Target, Programmed cell death protein 6: MAAYSYRPGPGAGPGPAAGAALPDQSFLWNVFQRVDKDRSGVISDTELQQALSNGTWTPFNPVTVRSIISMFDRENKAGVNFSEFTGVWKYITDWQNVFRTYDRDNSGMIDKNELKQALSGFGYRLSDQFHDILIRKFDRQGRGQIAFDDFIQGCIVLQRLTDIFRRYDTDQDGWIQVSYEQYLSMVFSIV

Starting minibinder: RLTIRTILRGGLLDIEVRLSDEENGRSRSYRIRIRLPDNLTDDEIEETIEAGVEFLYFVAVFDFQ

This is the structural model for those sequences.
């Protein structure tokens, strides 16, 4: 069971800016049918992963794929129907537009300076060391830069951790006390 | 500026991350207290500390903005 869904909103932490309007339904339906290869009416994590590109000739991050599906899957079916897919398409497209703004050479990767510019665009003034930590944590390819899919995963994880902490920090003093079982639940949501 | 402090006493693990923005005169502490079961090995305790520090660090940096 997914603990959290991403919801776009003004000033709501890392996330794509409000993007362009959705294309018409017939375009989205054609895309959905091409991705839904087994014609089940539900796009699986495998089908979505195969349809996505991180621009680096490596498979799209499967953890990110599952995270995105869980954000939009309202029926706990490990996949998305057409209605849910329209949300997935917009989410990915909005992130592509953000990432493309900072990936100036279209390499599919952003370096530390580009990452800093992207996070500054979200309103974050983070230390140089923090950007190094983000790259080390989320760069699956080990190139000292971060690919589109790993960038999304990092932002998803940061939002989830903050939401979990705020849920336990009911008096908003920055202090929480948890059982070991609650702690493991928090940590497992990182993965 | 960031500092991290961990204390383990009597099965209670306290982890604190303190952030300060000296330019604007802001500071904030973030703390998590975890009740550890009696049967954890030393390696499991160390892993818990490392993951807890990482968890709290990410929360603190994100929320301090």
């Amino acid at each position: 069971m997914a603990a959290y869904s991403y919801r776009p909103g003004p000033g709501a932490g890392p996330g794509p800016a409000a993007g362009a309007a959705l294309p018409d339904q017939s375009f989205l339906w054609n895309v959905f049918q091409r991705v839904d290869k087994d014609r089940s009416g539900v796009i699986s994590d495998t089908e979505l992963q195969q349809a996505l590109s991180n621009g680096t000739w490596t498979p799209f991050n499967p953890v990110t794929v599952r995270s995105i599906i869980s954000m939009f899957d309202r029926e706990n079916k490990a996949g998305v129907n057409f209605s849910e897919f329209t949300g997935v398409w917009k989410y990915i497209t909005d992130w592509q537009n953000v990432f493309r703004t900072y990936d100036r050479d279209n390499s599919g990767m952003i370096d530390k300076n580009e990452l800093k510019q992207a996070l500054s665009g979200f309103g974050y003034r983070l230390s140089d060391q923090f950007h190094d930590i983000l790259i080390r944590k989320f760069d699956r390819q080990g190139r000292g830069q971060i690919a589109f899919d790993d960038f999304i995963q990092g932002c998803i994880v940061l939002q989830r951790l903050t939401d979990i902490f705020r849920r336990y920090d009911t008096d908003q003093d920055g202090w929480i006390q948890v059982s070991y079982e609650q702690y493991l639940s928090m940590v497992f949501s990182i993965v | 500026r960031l500092t991290i402090r961990t204390i383990l006493r009597g099965g209670l693990l306290d982890i604190e991350v303190r952030l300060s923005d000296e330019e604007n005169g802001r500071s904030r502490s973030y703390r998590i207290r975890i009740r550890l079961p009696d049967n954890l090995t030393d390696d499991e305790i160390e892993e818990t500390i490392e993951a807890g520090v990482e968890f709290l660090y990410f929360v603190a940096v994100f929320d301090f903005q």

All structures and binding outcomes described here are computed predictions, not measurements.

## Design 1: R28A+I34E+L56A

In silico, R28A+I34E+L56A lowers affinity relative to the starting sequence, which remains the working design. The substitutions lie in binder strand 3 and the helix. Neither sequence docks convincingly, so contacts cannot explain the decline.

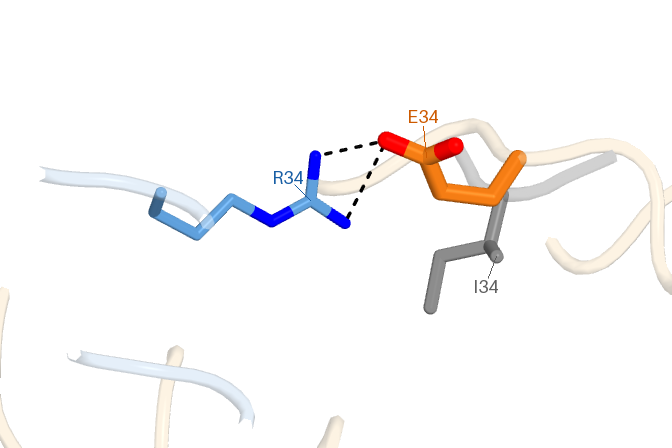
I34E near target Arg34, with the old binder laid onto the new pose (old side chain gray, new orange, target blue). The close-ups each come from a single predicted structure, whose polar contacts are dashed; some don't hold up in repeat predictions, and the text doesn't count them.

## Design 2: Q65Y

Versus the working design, Q65Y is predicted to bind about equally well. An aromatic ring at the binder's C-terminus leaves its placement uncertain and is not kept.

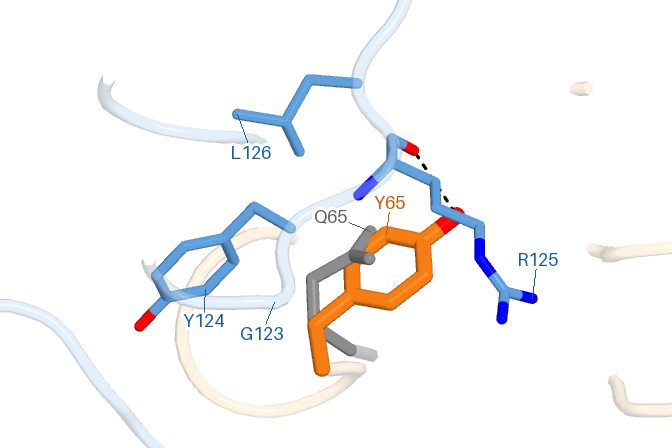
Q65Y with target Tyr124, Arg125 and Leu126.

## Design 3: L12V+A51R+V61A

For L12V+A51R+V61A, predicted binding is flat. Trimming two hydrophobic side chains and adding a charge to the helix yields no reliable pose, and the substitutions are dropped.

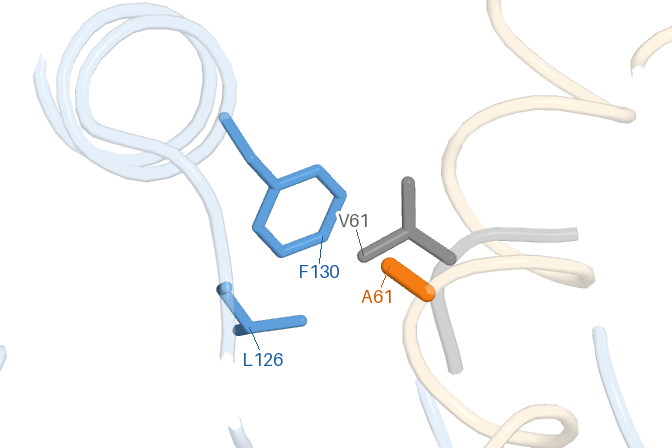
V61A with target Leu126 and Phe130.

## Design 4: R31Y+P37D+F55Y

With R31Y+P37D+F55Y in place, the modelled binder roughly matches the working design. These strand, loop and helix substitutions leave the binding mode unresolved and are set aside.

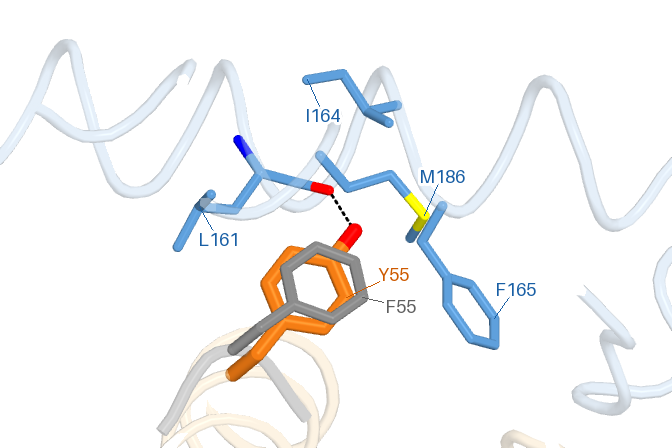
F55Y with target Leu161, Ile164, Phe165 and Met186.

## Design 5: L2E+I32M+F58M

The binding prediction for L2E+I32M+F58M is a gain, and this becomes the working design. A defined pose emerges: Met32 in binder strand 3 rests against target Ile176, Val178 and Tyr183, while Met58 in the helix meets target Phe130, Ile133 and Leu158. Binder Glu2 only grazes target Ser127. Flexible methionines plausibly suit these hydrophobic patches, although no substitution is tested alone.

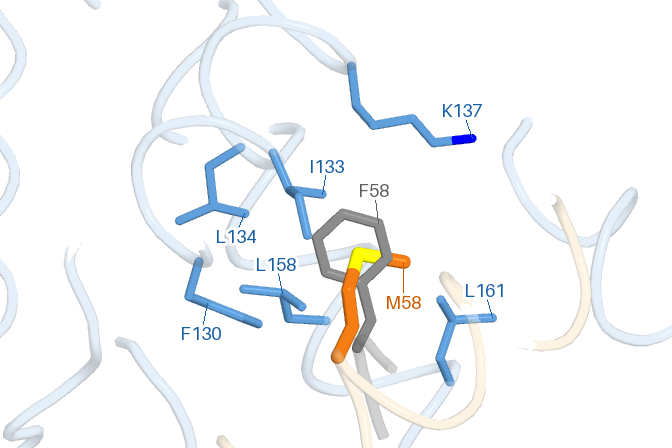
F58M with target Phe130, Ile133 and Leu158.

## Design 6: R33K+I34S+Y57F

In silico, the affinity of R33K+I34S+Y57F is on par with the working design, which is retained. Binder Lys33 preserves the backbone hydrogen bonds to target Ile176 and Val178. Binder Ser34 trades packing on target Tyr180 for hydrogen bonds to the target backbone, while binder Phe57 lacks the hydroxyl that reached target Ser127. These changes may offset one another.

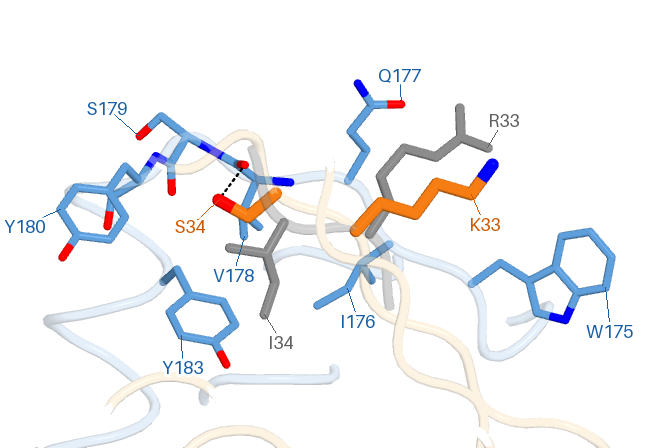
R33K+I34S with target Trp175 through Tyr180 and Tyr183.

## Design 7: R31Q+R33Y+L40P

Versus the working design, R31Q+R33Y+L40P is predicted to bind far worse and is discarded. Before substitution, binder Arg31 and Arg33 pair with the target strand, and loop residue Leu40 contacts target Tyr180. Afterwards no dependable pose remains, and the cause cannot be assigned to one position.

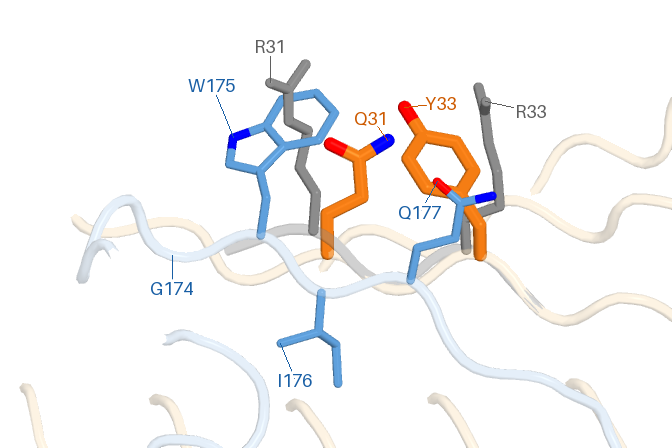
R31Q+R33Y with target Gly174 through Gln177.

## Design 8: E54V+Y57E+V59T

For E54V+Y57E+V59T, predicted binding is down, and the working design stands. Docking becomes uncertain. The helix gives up Glu54, which forms salt bridges with target Arg136 and Lys137, and Tyr57, which covers target Phe130 and Ile133. Binder position 59, previously against target Leu161 and Phe165, turns more polar. Any of these could contribute.

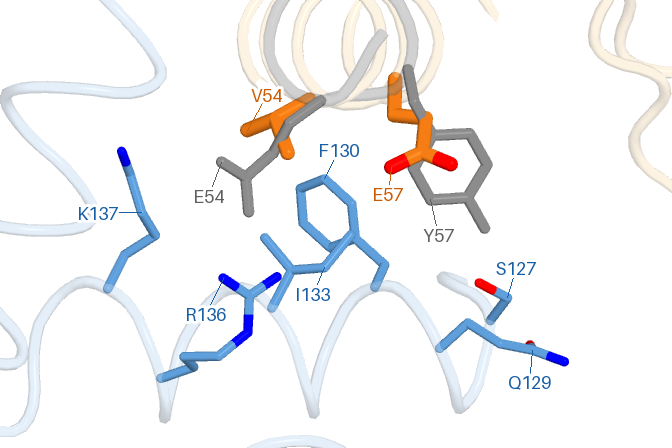
E54V+Y57E laid onto the earlier pose, with target Phe130, Ile133, Arg136 and Lys137.

## Design 9: R31L

With R31L in place, the modelled binder outperforms the working design and replaces it. Leucine, like arginine, lies against target Trp175 and makes backbone hydrogen bonds to target Gly174 and Ile176. A salt bridge from binder Arg28 to target Asp169 disappears. The contacts do not explain the gain, though a compact nonpolar side chain may suit the indole better.

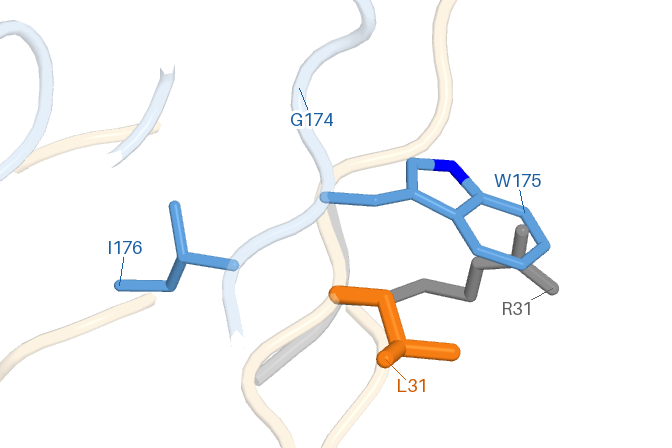
R31L with target Gly174, Trp175 and Ile176.

## Design 10: T48F

The binding prediction for T48F is a loss, so threonine stays. This helix position keeps its contact with target Tyr183 and adds target Tyr180 and Leu184, but binder Arg35 loses its backbone hydrogen bonds to target Val178 and Tyr180. The bulky ring may pry open the end of the strand pairing.

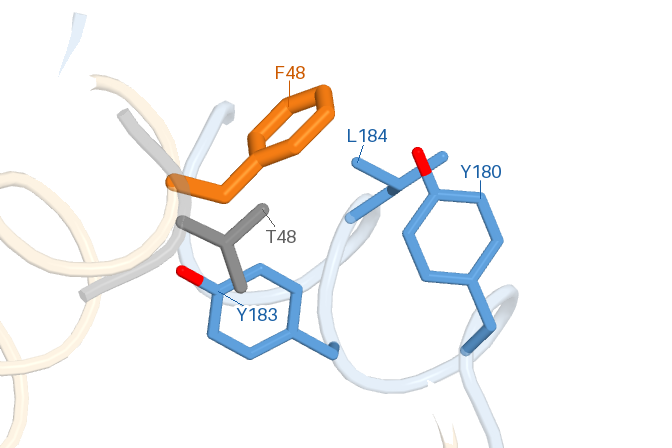
T48F with target Tyr180, Tyr183 and Leu184.

## Design 11: A51K+F55L

In silico, A51K+F55L improves affinity over the working design and is carried forward. Binder position 55 shifts from target Leu161 and Met186 to Met186 and Val187. Binder Lys51 only brushes target Tyr183 and Val187, whereas alanine packs against the latter. Leucine may seat the helix better, but the two effects are not separated.

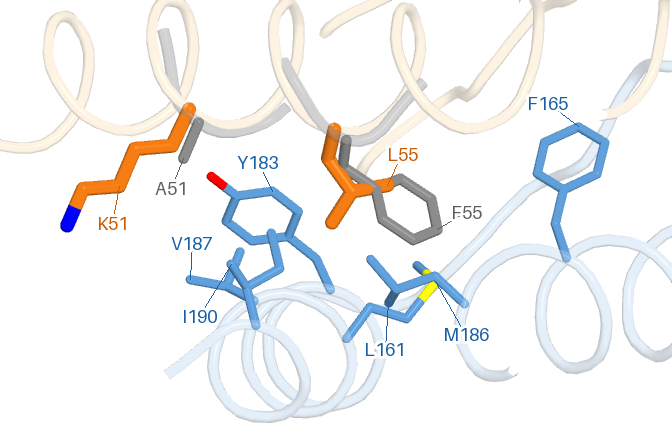
A51K+F55L with target Leu161, Tyr183, Met186 and Val187.

## Design 12: V59S+V61A+F62L

Versus the working design, V59S+V61A+F62L is predicted to bind better and is adopted. Compared with phenylalanine, binder Leu62 keeps target Tyr124 and Leu158 but exchanges polar Gln159 and Thr162 for hydrophobic Leu126, Phe130 and Leu161. Binder Ser59 and Ala61 still touch target Phe165 and Phe130, respectively. Together, the smaller side chains may let the helix end settle into this nonpolar pocket.

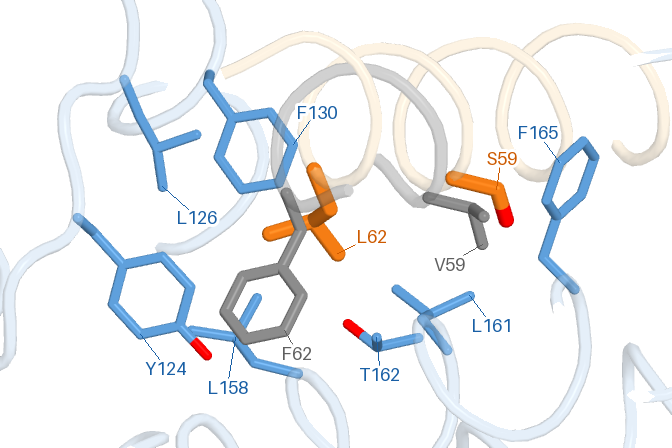
V59S+F62L with target Tyr124, Leu126, Phe130, Leu161 and Phe165.

## Design 13: L31F+T48P+E54D

For L31F+T48P+E54D, predicted binding is sharply down, with no credible pose, and the substitutions are dropped. Proline may distort the helix beside target Tyr183, aspartate may be too short for the salt bridges to target Arg136 and Lys137, and phenylalanine may crowd target Trp175.

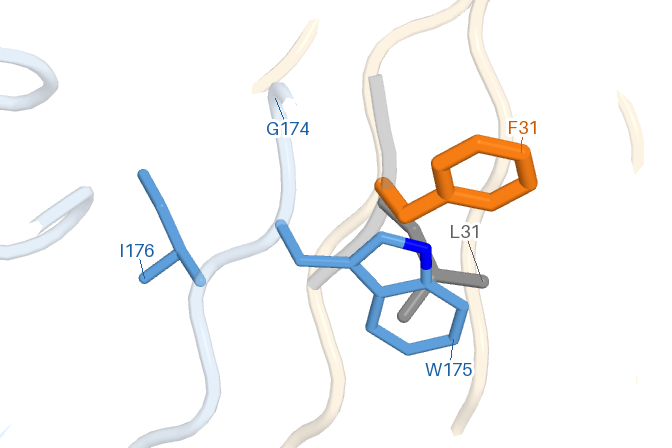
L31F with target Gly174, Trp175 and Ile176.

## Design 14: Y30W+R35D+T48S

With Y30W+R35D+T48S in place, the modelled binder outperforms the working design and succeeds it. Binder Asp35 retains the strand pairing and adds a hydrogen bond to target Gln177. Binder Trp30 and Ser48 maintain contact with target Phe165 and Tyr183, respectively, while binder Leu55 leaves target Tyr183 for Val187 and Ile190. Both the new bond and the repacking may help.

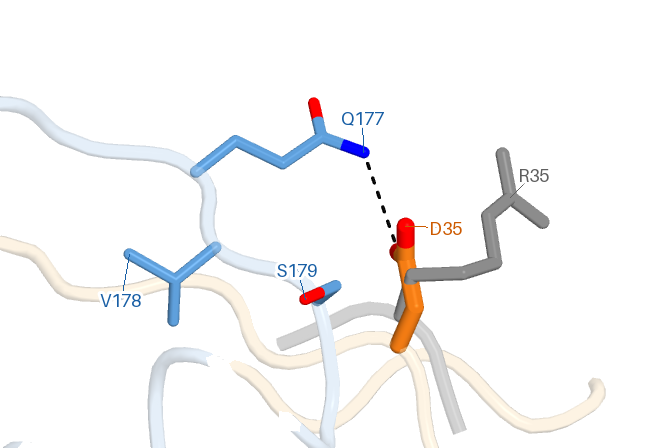
R35D with target Gln177, Val178 and Ser179.

## Design 15: G10I+S29R+D42E

The binding prediction for G10I+S29R+D42E is a large loss, leaving the working design unchanged. The defined pose vanishes, which contacts do not explain: of the original residues, only binder Ser29 even skims the target, at Gly174. Replacing a loop glycine might strain the binder's own fold.

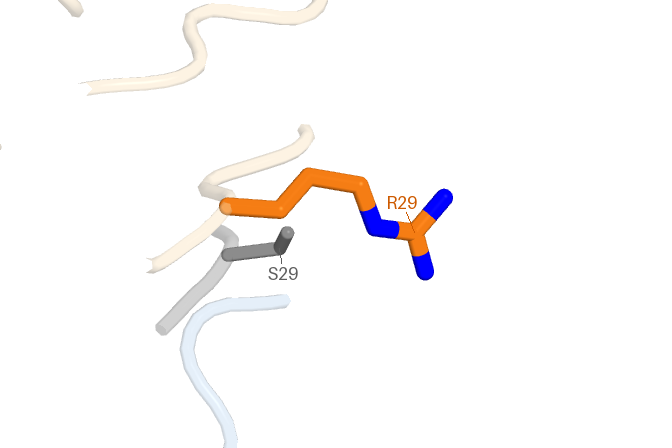
S29R, with no target residue close enough to draw.

## Design 16: I7V+L12Y

In silico, the affinity of I7V+L12Y is level with the working design, and neither substitution is kept. Before and after, binder position 7 has no lasting target contact and position 12 scarcely reaches target Gln177, consistent with peripheral roles for these strand residues.

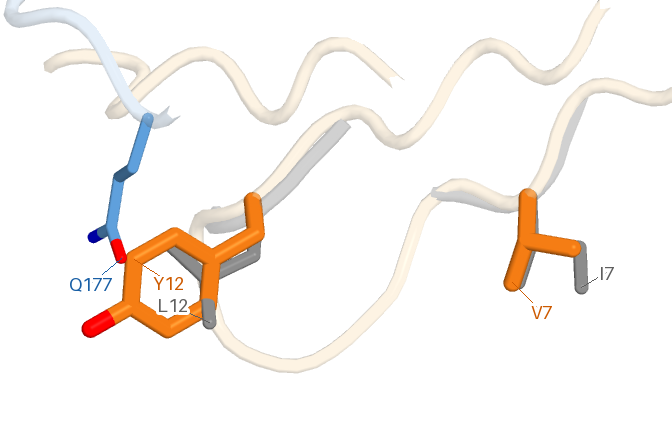
I7V+L12Y with target Gln177.

## Design 17: R33Q+E54P

Versus the working design, R33Q+E54P is predicted to bind far worse and is rejected. The binder adopts a different pose: position 33 loses its strand pairing, and position 54 leaves target Ile133 and Lys137 for target Lys37 and Ala51. A mid-helix proline plausibly disturbs the helix as well as removing the salt bridge.

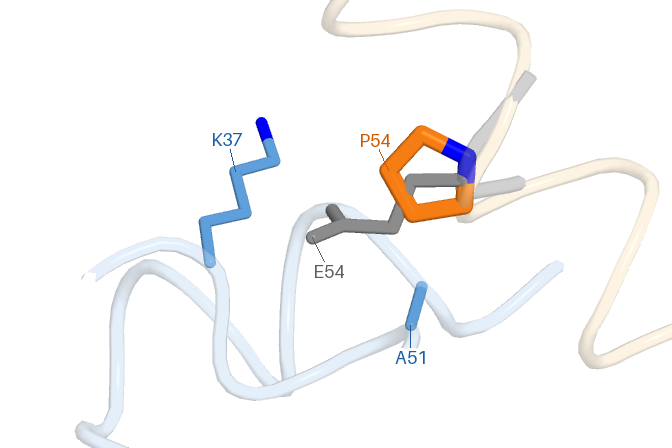
E54P with target Lys37 and Ala51, the old binder laid onto the new pose.

## Design 18: S29T+K51F+E54R

For S29T+K51F+E54R, predicted binding is steeply down, and the working design stands. Binder Arg54 loses glutamate's contacts with target Ile133 and Lys137, possibly through charge repulsion. Binder Phe51 touches target Val187 more lightly than lysine does, and position 29 remains marginal.

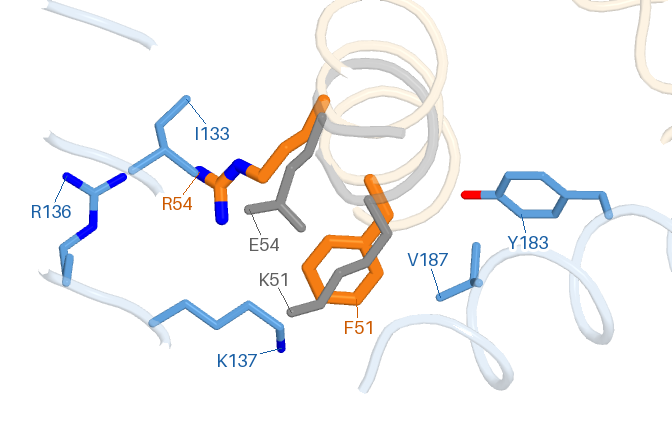
K51F+E54R with target Ile133, Arg136, Lys137, Tyr183 and Val187.

## Final design

Design 14 is the best overall, with a confidently modelled interface and far better predicted binding than the start. It carries L2E+Y30W+R31L+I32M+R35D+T48S+A51K+F55L+F58M+V59S+V61A+F62L.

Final sequence: RETIRTILRGGLLDIEVRLSDEENGRSRSWLMRIDLPDNLTDDEIEESIEKGVELLYMSAALDFQ

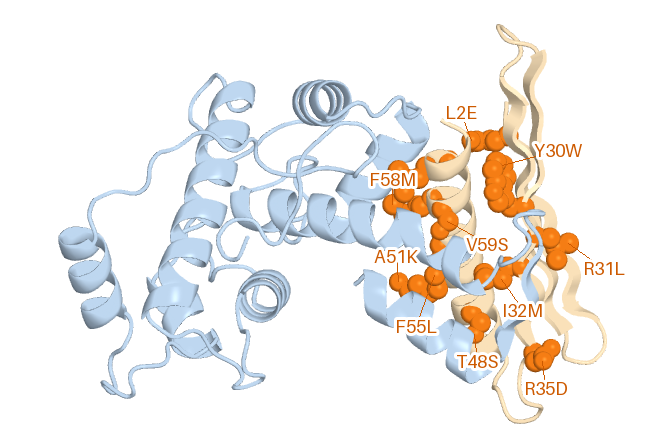
The final complex, with the target pale blue, the binder pale orange and side chains that differ from the start as orange spheres.

## What the target wants

The predictions favor a binder strand whose positions 31, 33 and 35 pair with the target backbone between Gly174 and Tyr180. Leucine at 31, against target Trp175, is the only gain isolated by a single substitution. Methionine at 32, against target Ile176, Val178 and Tyr183, and aspartate at 35, bonded to target Gln177, are favored within groups.

On the binder helix, the predictions favor nonaromatic hydrophobic side chains: Leu55 against target Met186, Val187 and Ile190, with Met58 and Leu62 around target Phe130 and Leu161. Each replaces phenylalanine alongside other substitutions. They also favor a small residue at 48, beside target Tyr183, and glutamate at 54, facing target Lys137. Every design replacing that glutamate fares worse, though none changes it alone.

The predictions argue against bulk at binder position 48 and, less directly, against helix prolines, positive charge at 54 and changes that disrupt the strand pairing.